# Side-chain requirements of a minibinder against adenylate kinase

The site on this actinomycete adenylate kinase posed a mixed chemical problem: flexible lysines and arginines, which are costly to strip of water, shared the surface with acidic groups and nonpolar side chains.

Target sequence: MRGHRLLVTGPSGAGSTTLGRSLATLWAVPHADVDDYLWLPTAPPYTHKRPVEERLALMHALFVPRAAWVLSGSLRGWGDGVIAQADGVVFLTIDADTRMDRLKRREYVRYGESIENGGAHEAAHHDFMHWARGYEDTEVPGRRSKDERWLARLTCPVLRLDSTRPLDLLVKAVTDWCGEEVTAGGRRP

Starting 87-residue minibinder: SREEIIELYKEVVREIRKLSKKQPLESIKKFFADFLEKHGFKEFLDNYGFKQPKDIEDLEDNISDFMEDNGNPEVYEDLVEFLKSQE

Predicted starting complex, target first:
């Protein structure tokens, strides 16, 4: 939408990048993927983090000052200053079983059969899946409960969406929400 | 090793909660700021929400984000020992 700076986020496997890209394309505004700033572009990818000050410098050089953009991914902590520039947050929800199935499928797309049967990425895959499974862990502030507390502290409008819904319905829901929350200003749900 | 990080985080949370029974949030925030400075992380004081945590749970969440982004078990072991020394 014209004049909106949106963060689209959610747990790993929720599809925030796919939704964010679709929204930005539809609205003809920049799409920023947090992973492009978080990770150095190495082979294999997702192994070496960029220094925080470099992440922030790139974000400010490329999109943050613009009046409208869609940022997808997770940058809580190091990117709190960028999050504060958002006019709204879309938070994707997803049931644990579907999320874990999506993550496993994504791992196969990225690494192929090397994640199984003694392949080169098998140990890293098991470590990642164990970590991802812990989203619901209650013995420490679990990542779900951390997300919930974070959402409760936001001062901007928040839209929660079930990411198992078809993409076109998610896009419509965000578009309608932006029109209501920005244009109407106080319209009650 | 992710298991190791998770167990260290659980221990960090336990120590923060012990301290919170005796000390206000501002004191615990200062302890963590001193830790960051001692270990060469001073530039992160304006990040991870450390500047204005709302309450102890918020501080714990902010530390969790820091630990996930700066994942070195040795640093977290030092953090646990540091927090214990502030009792």
């Amino acid at each position: 939408m014209r004049g909106h700076r949106l963060l689209v986020t959610g747990p790993s496997g929720a599809g925030s990048t796919t939704l964010g890209r679709s929204l930005a394309t539809l609205w003809a505004v920049p799409h920023a993927d947090v992973d492009d700033y978080l990770w150095l572009p190495t082979a294999p990818p997702y192994t070496h983090k960029r220094p925080v000050e470099e992440r922030l410098a790139l974000m400010h050089a490329l999109f943050v000052p613009r009046a409208a953009w869609v940022l997808s991914g997770s940058l809580r902590g190091w990117g709190d200053g960028v999050i504060a520039q958002a006019d709204g947050v879309v938070f994707l929800t997803i049931d644990a079983d579907t999320r874990m199935d999506r993550l496993k499928r994504r791992e196969y797309v990225r690494y192929g059969e090397s994640i199984e049967n003694g392949g080169a990425h098998e140990a890293a895959h098991h470590d990642f899946m164990h970590w991802a499974r812990g989203y619901e862990d209650t013995e420490v502030p679990g990542r779900r409960s951390k997300d919930e507390r974070w959402l409760a502290r936001l001062t901007c409008p928040v839209l929660r969406l079930d990411s198992t819904r078809p993409l076109d319905l998610l896009v419509k829901a965000v578009t309608d929400w932006c029109g209501e929350e920005v244009t109407a200003g106080g319209r009650r749900p | 090793s992710r298991e190791e990080i998770i167990e260290l985080y659980k221990e960090v949370v336990r120590e923060i909660r012990k301290l919170s029974k005796k000390q206000p949030l501002e004191s615990i925030k200062k302890f963590f700021a001193d830790f960051l400075e001692k270990h060469g992380f001073k530039e992160f004081l304006d990040n991870y929400g450390f500047k204005q945590p709302k309450d102890i749970e918020d501080l714990e969440d902010n530390i969790s984000d820091f630990m996930e982004d700066n994942g070195n078990p040795e640093v977290y072991e030092d953090l646990v020992e540091f927090l214990k020394s502030q009792e």

Binder helix 1 initially lay against target residues from D127 to P141, helix 3 met V52, G77 and W78, and helix 4 faced the basic K49, R55, R76, K146, R149 and R153. All structures were computed, and each effect on binding reflects a prediction model's assessment of the interface, not a measurement. Mutations were made in the binder, and each mutant was compared with its parent, the best design up to that point.

## The helix 3 flank and the V140 loop

The R14K/E43Y mutant ranked better than the starting design. Position 14 stayed clear of the target with either side chain, whereas Y43 reached target V52, a contact the glutamate had lacked. An aromatic ring covering a valine plausibly explained the gain, although the mutations were not separated. Both were carried forward.

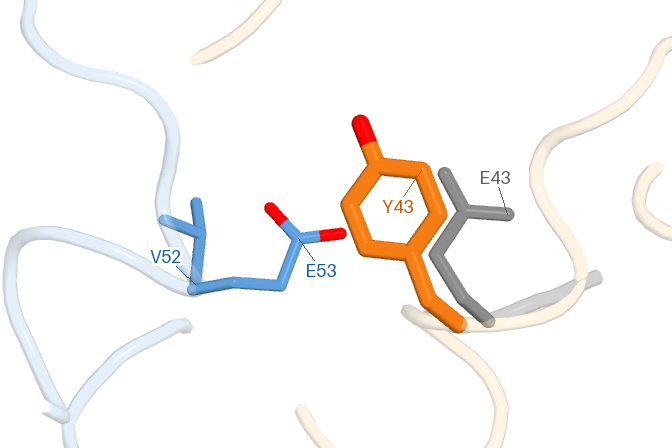
E43Y beside target V52 and E53, with the old side chain in gray, the new one in orange and target residues in blue. Only one of the repeated predictions is pictured each time, with dashes for its possible hydrogen bonds; the text goes by what most predictions agree on, which may be fewer bonds.

V13I/I28V/L36A came out far behind in the prediction and was discarded. Binder V13 had rested on target V140, but I13 did not, and binder F44 lost target V52. Positions 28 and 36 had no lasting target contact, so shrinking them may have disturbed the binder's own packing.

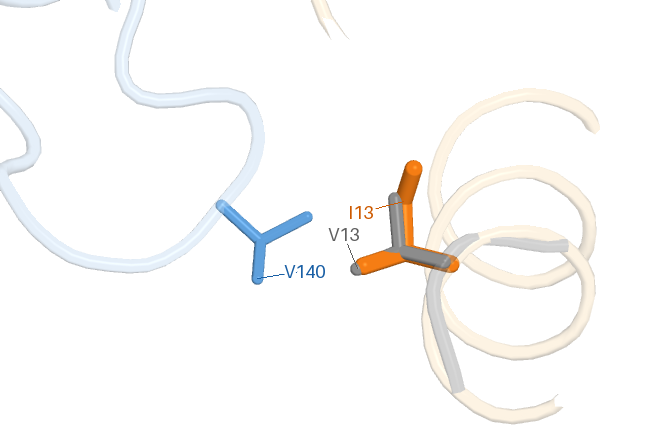
V13I beside target V140.

## Helix 4 and the basic surface

Y43D/D61P was strongly disfavored by the calculation. The mutant could not be placed reliably on the target. In the parent, Y43 had covered target V52, while D61 had leaned on target K146 and paired with R149 and R153. Proline removes that charge and tends to break helices, a likely cause, though losing the tyrosine may have contributed.

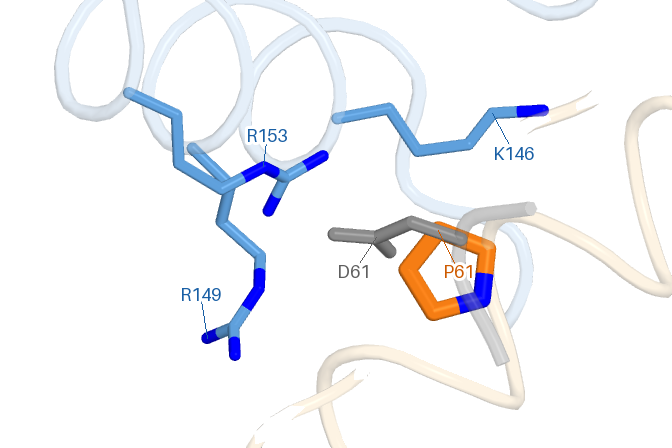
D61P with target K146, R149 and R153.

The S1M/G49Q/E57D/D69E mutant ranked far worse. E69 preserved the aspartate's contacts with target K49 and R55, and M1 still grazed target D127. However, D57 lacked the glutamate's salt bridge to target R149, Q49 gave up a marginal contact with target D80, and binder R2 lost its pairing with target D127 and its packing on F128. New contacts from binder I6 and F50 apparently did not compensate.

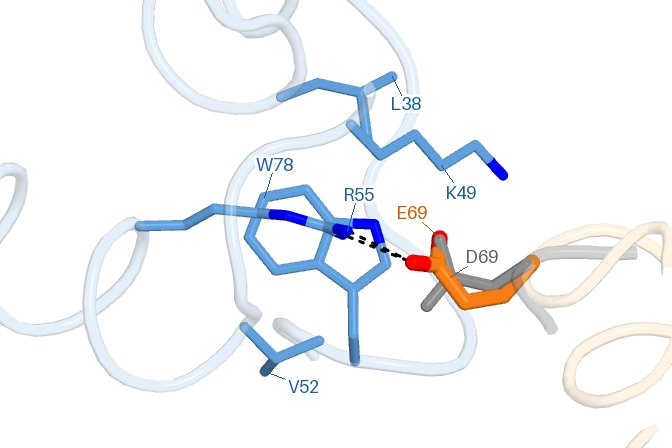
D69E among target K49, R55 and W78.

E3T/N62R/D69N/N70D came out ahead in the prediction and became the parent. Position 3 exchanged target H130 for hydrogen bonds to D127, and binder I6 settled against target W131. N69 packed against target W78 in place of the aspartate's salt bridges to K49 and R55, while D70 brushed target V52, R55 and W78. R62 approached the like-charged target R153, so the gain, possibly from a better-seated helix 1, need not mean that every mutation helped.

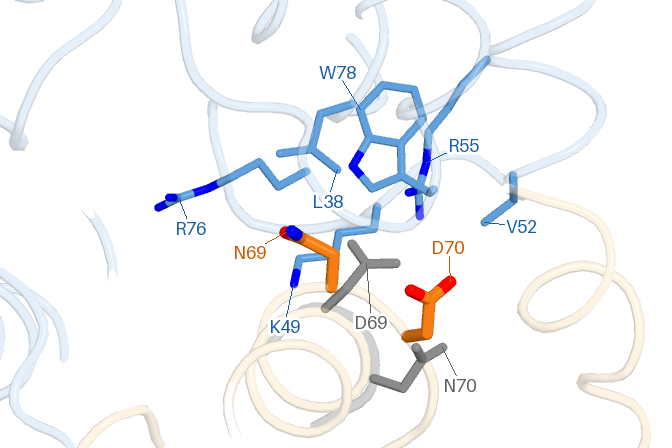
D69N and N70D near target K49, V52, R55 and W78.

N47A/D61E was expected to reduce affinity sharply. E61 kept the salt bridge to target R149 and added R153, while A47 met target V52 instead of skimming G77, W78 and D80. Binder K10 and E57, however, lost their packing on target V140 and R149, respectively. The longer acid may have displaced neighboring contacts.

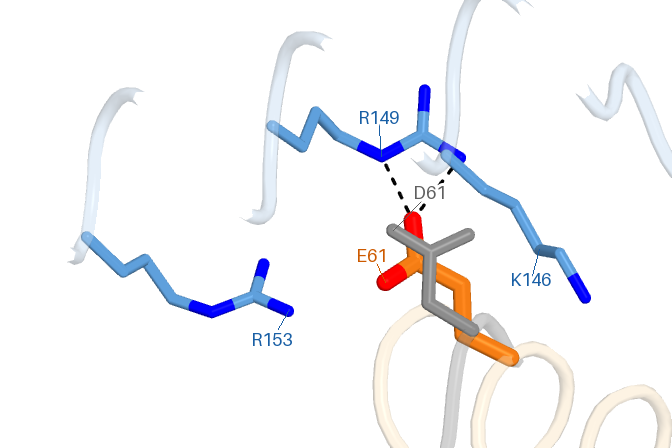
D61E facing target K146, R149 and R153.

Pairing D61E with E57S also ranked far worse. E61 again reached target R153, but S57 lost target R149 altogether, and binder D65 no longer packed against target R76. Neither mutant isolated D61E, but in both an added salt bridge failed to secure a better prediction.

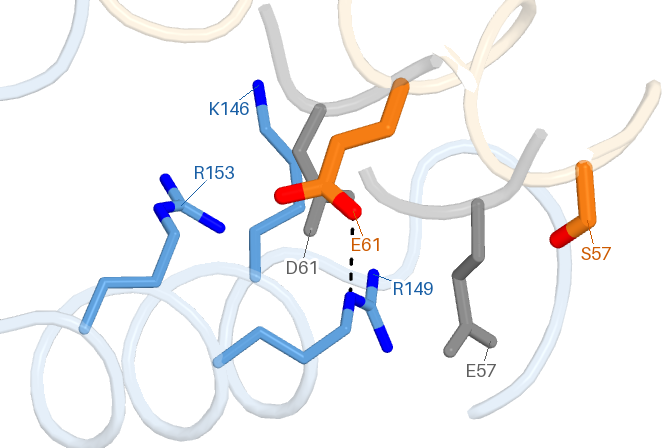
D61E and E57S with target K146, R149 and R153.

The calculation disfavored D61M/N69V. V69 retained target W78 and gained packing and a backbone hydrogen bond with K49, a bond that binder E68 lost. M61 still lay against target K146 but could not pair with R149, and that loss may have outweighed the new packing.

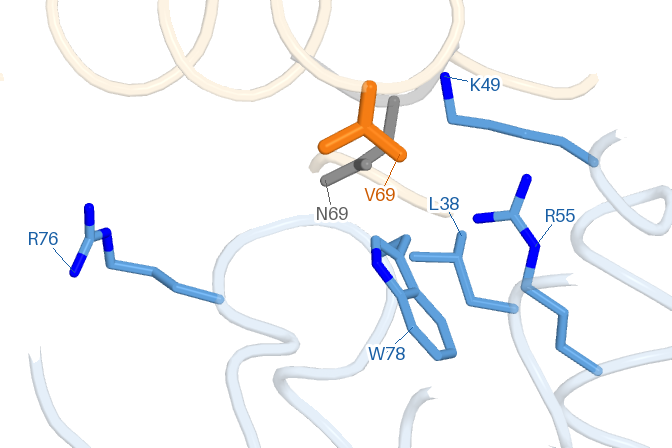
N69V among target K49, R55, R76 and W78.

## The W78 loop and the surroundings of K146

Y43F/Y48L/E68L ranked worse than the parent. F43 extended the tyrosine's contact with target V52 to L56 and W78, and L48 met target G77. L68 kept the backbone hydrogen bond to target K49 but forfeited the salt bridge to K146, and binder T3 lost its hydrogen bonds to target D127. Broader nonpolar contact seemingly did not repay these polar losses.

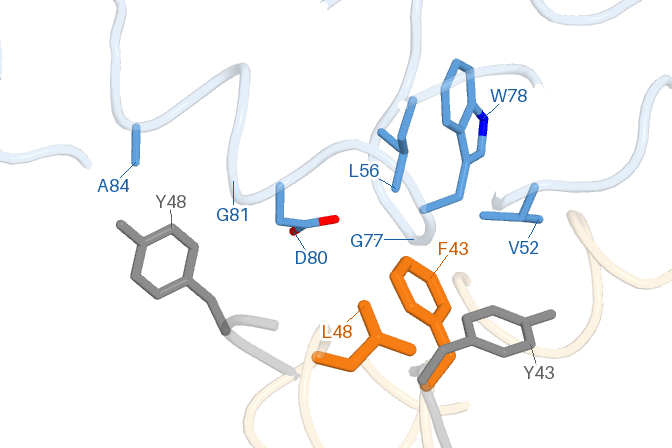
Y43F and Y48L near target V52, L56, G77 and W78.

With R17E/E57D/E68K, the design fell far behind in the prediction. No trustworthy bound arrangement emerged, leaving only the parent's contacts as a guide. R17 had merely grazed target V140, but E57 and E68 had paired with target R149 and K146. Shortening one acid and reversing the other's charge probably spoiled that complementarity.

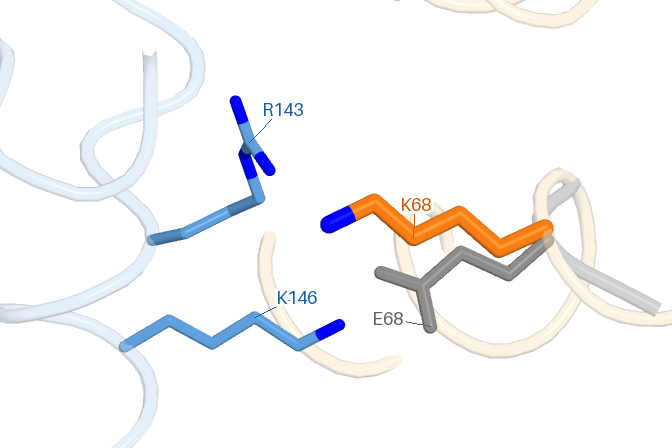
E68K, laid onto the parent's pose, with target R143 and K146.

Y9N/D61N was expected to reduce affinity. N9 kept the tyrosine's contact with target P141 but not V140, which binder K10 also lost. N61 remained against target K146 without the salt bridge to R149. Because asparagine is close to aspartate in size, this suggested a role for charge at position 61, although uncovering V140 could also have been responsible.

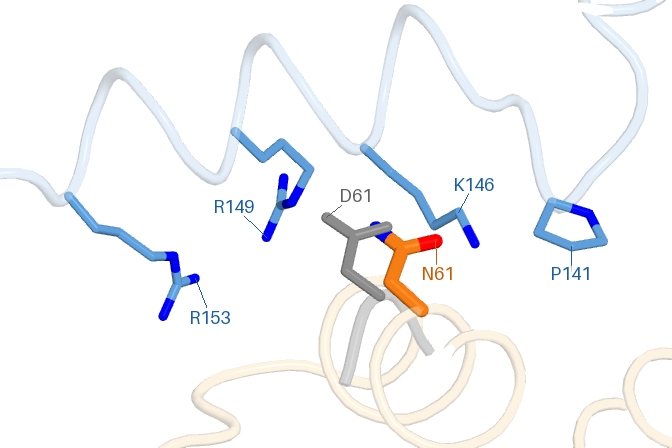
D61N with target P141, K146, R149 and R153.

## Helix 3 against V52 and W78

The S1A/F44G mutant came out behind in the prediction. Position 1 still only skimmed target D127, and neither F44 in this parent nor G44 held a persistent target contact. Binder Y43 nevertheless lost target V52, suggesting that glycine loosened helix 3 or removed support for its neighbor.

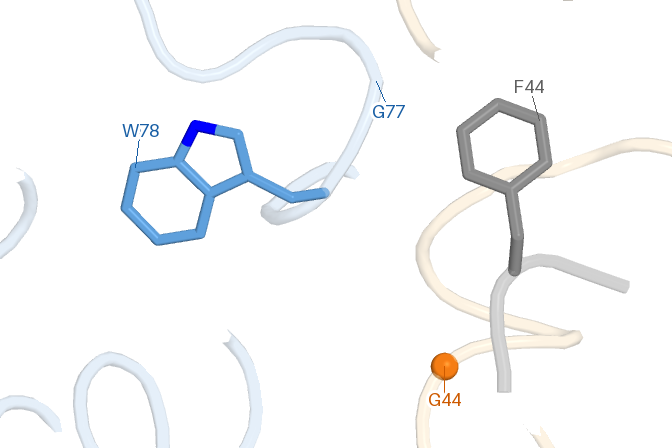
F44G near target G77 and W78.

F44L/N47V/N72T was favored by the calculation, and all three mutations were carried forward. L44 reached target V52, and V47 packed against target W78, which the asparagine had only brushed. Position 72 remained out of contact. Aliphatic side chains plausibly suited this nonpolar patch, but their separate contributions were unresolved.

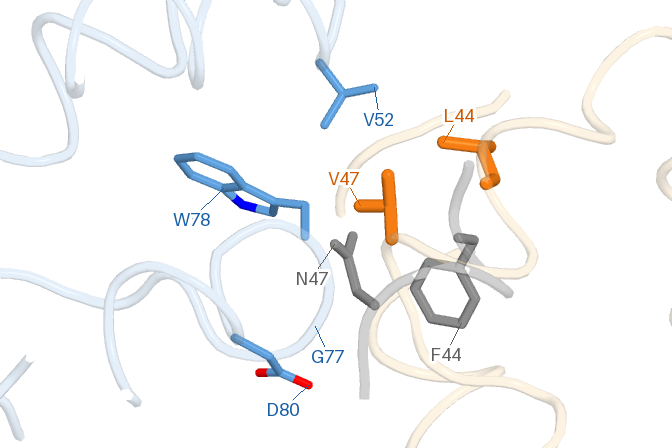
N47V and F44L with target V52, G77, W78 and D80.

## The helical faces bearing W131 and R149

R2Y/Y9I/F32V/Y43E ranked about level with the new parent and was not retained. Y2 kept the arginine's contacts with target D127, F128 and W131 and added packing on D127. I9 made only glancing contact with target V140 and P141, E43 lost target V52 and sat beside the like-charged E53, and position 32 stayed off the interface. Binder D61 and R62 also lost salt bridges to target R153 and D80. The contacts did not explain why these losses were tolerated.

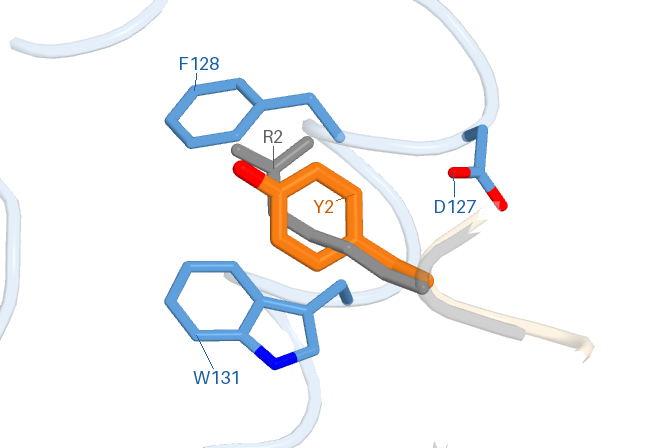
R2Y against target D127, F128 and W131.

The calculation strongly disfavored R17H/E57N/D61H/S64L. N57 and H61 lacked the acids' salt bridges to target R149 and, for position 61, R153. L64 replaced the serine's hydrogen bond to target K146 with packing, and H17 lost a faint contact with target V140. The result was consistent with a need for acidic partners opposite the arginines.

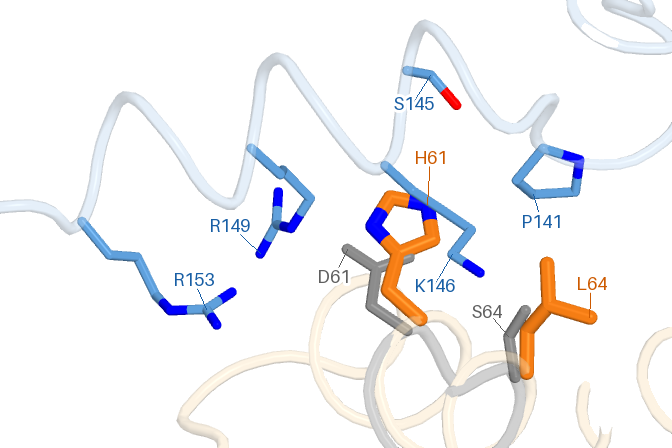
D61H and S64L near target P141, K146, R149 and R153.

R2Y/E7K/S27K left the ranking essentially unchanged, and the parent was kept. Y2 again lay across target D127, F128 and W131, while positions 7 and 27 engaged the target neither before nor after. Binder D70 gained packing on target V52 as Y43 lost it, and D61 lost target R153. Position 2 appeared to accept either large side chain.

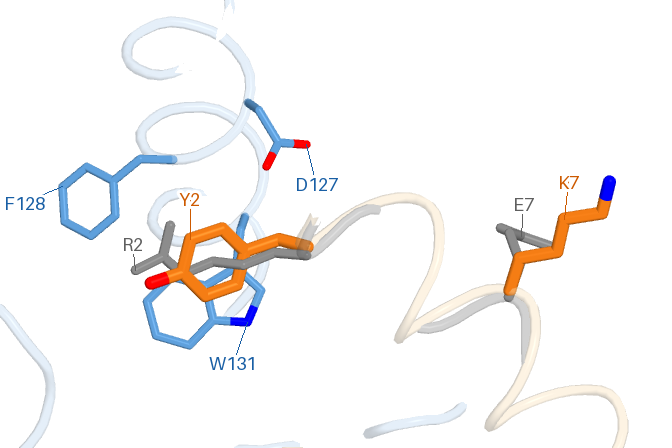
R2Y and E7K with target D127, F128 and W131.

## The whole interface

The best design carried E3T, R14K, E43Y, F44L, N47V, N62R, D69N, N70D and N72T. It ranked far better than the start, and its interface was predicted with confidence.

Final sequence: SRTEIIELYKEVVKEIRKLSKKQPLESIKKFFADFLEKHGFKYLLDVYGFKQPKDIEDLEDRISDFMENDGTPEVYEDLVEFLKSQE

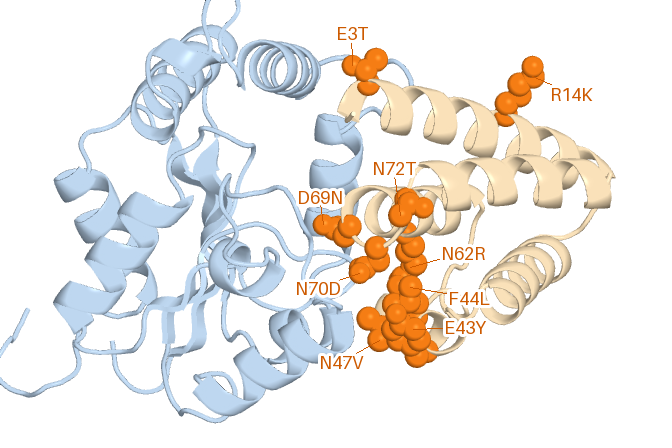
The final complex, with the target in pale blue, the binder in pale orange and side chains that differ from the start as orange spheres.

The predictions favored an acidic face on binder helix 4, with E57 and D61 opposite target R149 and R153, D65 and E68 opposite target R76 and K146, and S64 hydrogen-bonded to K146. Further along, neutral N69 rested on target W78 and D70 paired with target R55. On helix 3, they favored aromatic or aliphatic side chains at positions 43, 44, 47 and 48 over target V52 and W78. Helix 1 supplied a small hydrogen-bonding T3 for target D127, arginine or tyrosine at position 2 for target F128 and W131, and Y9 and V13 to cover target V140.

The predictions disfavored every mutant that replaced binder E57, D61 or E68, even with another acid, as well as those that put proline or glycine into an interface helix. Because mutations always came in combination, these preferences remained inferences, but they pointed toward preserving the charge and reach of those acids while adding packing at the nonpolar patch.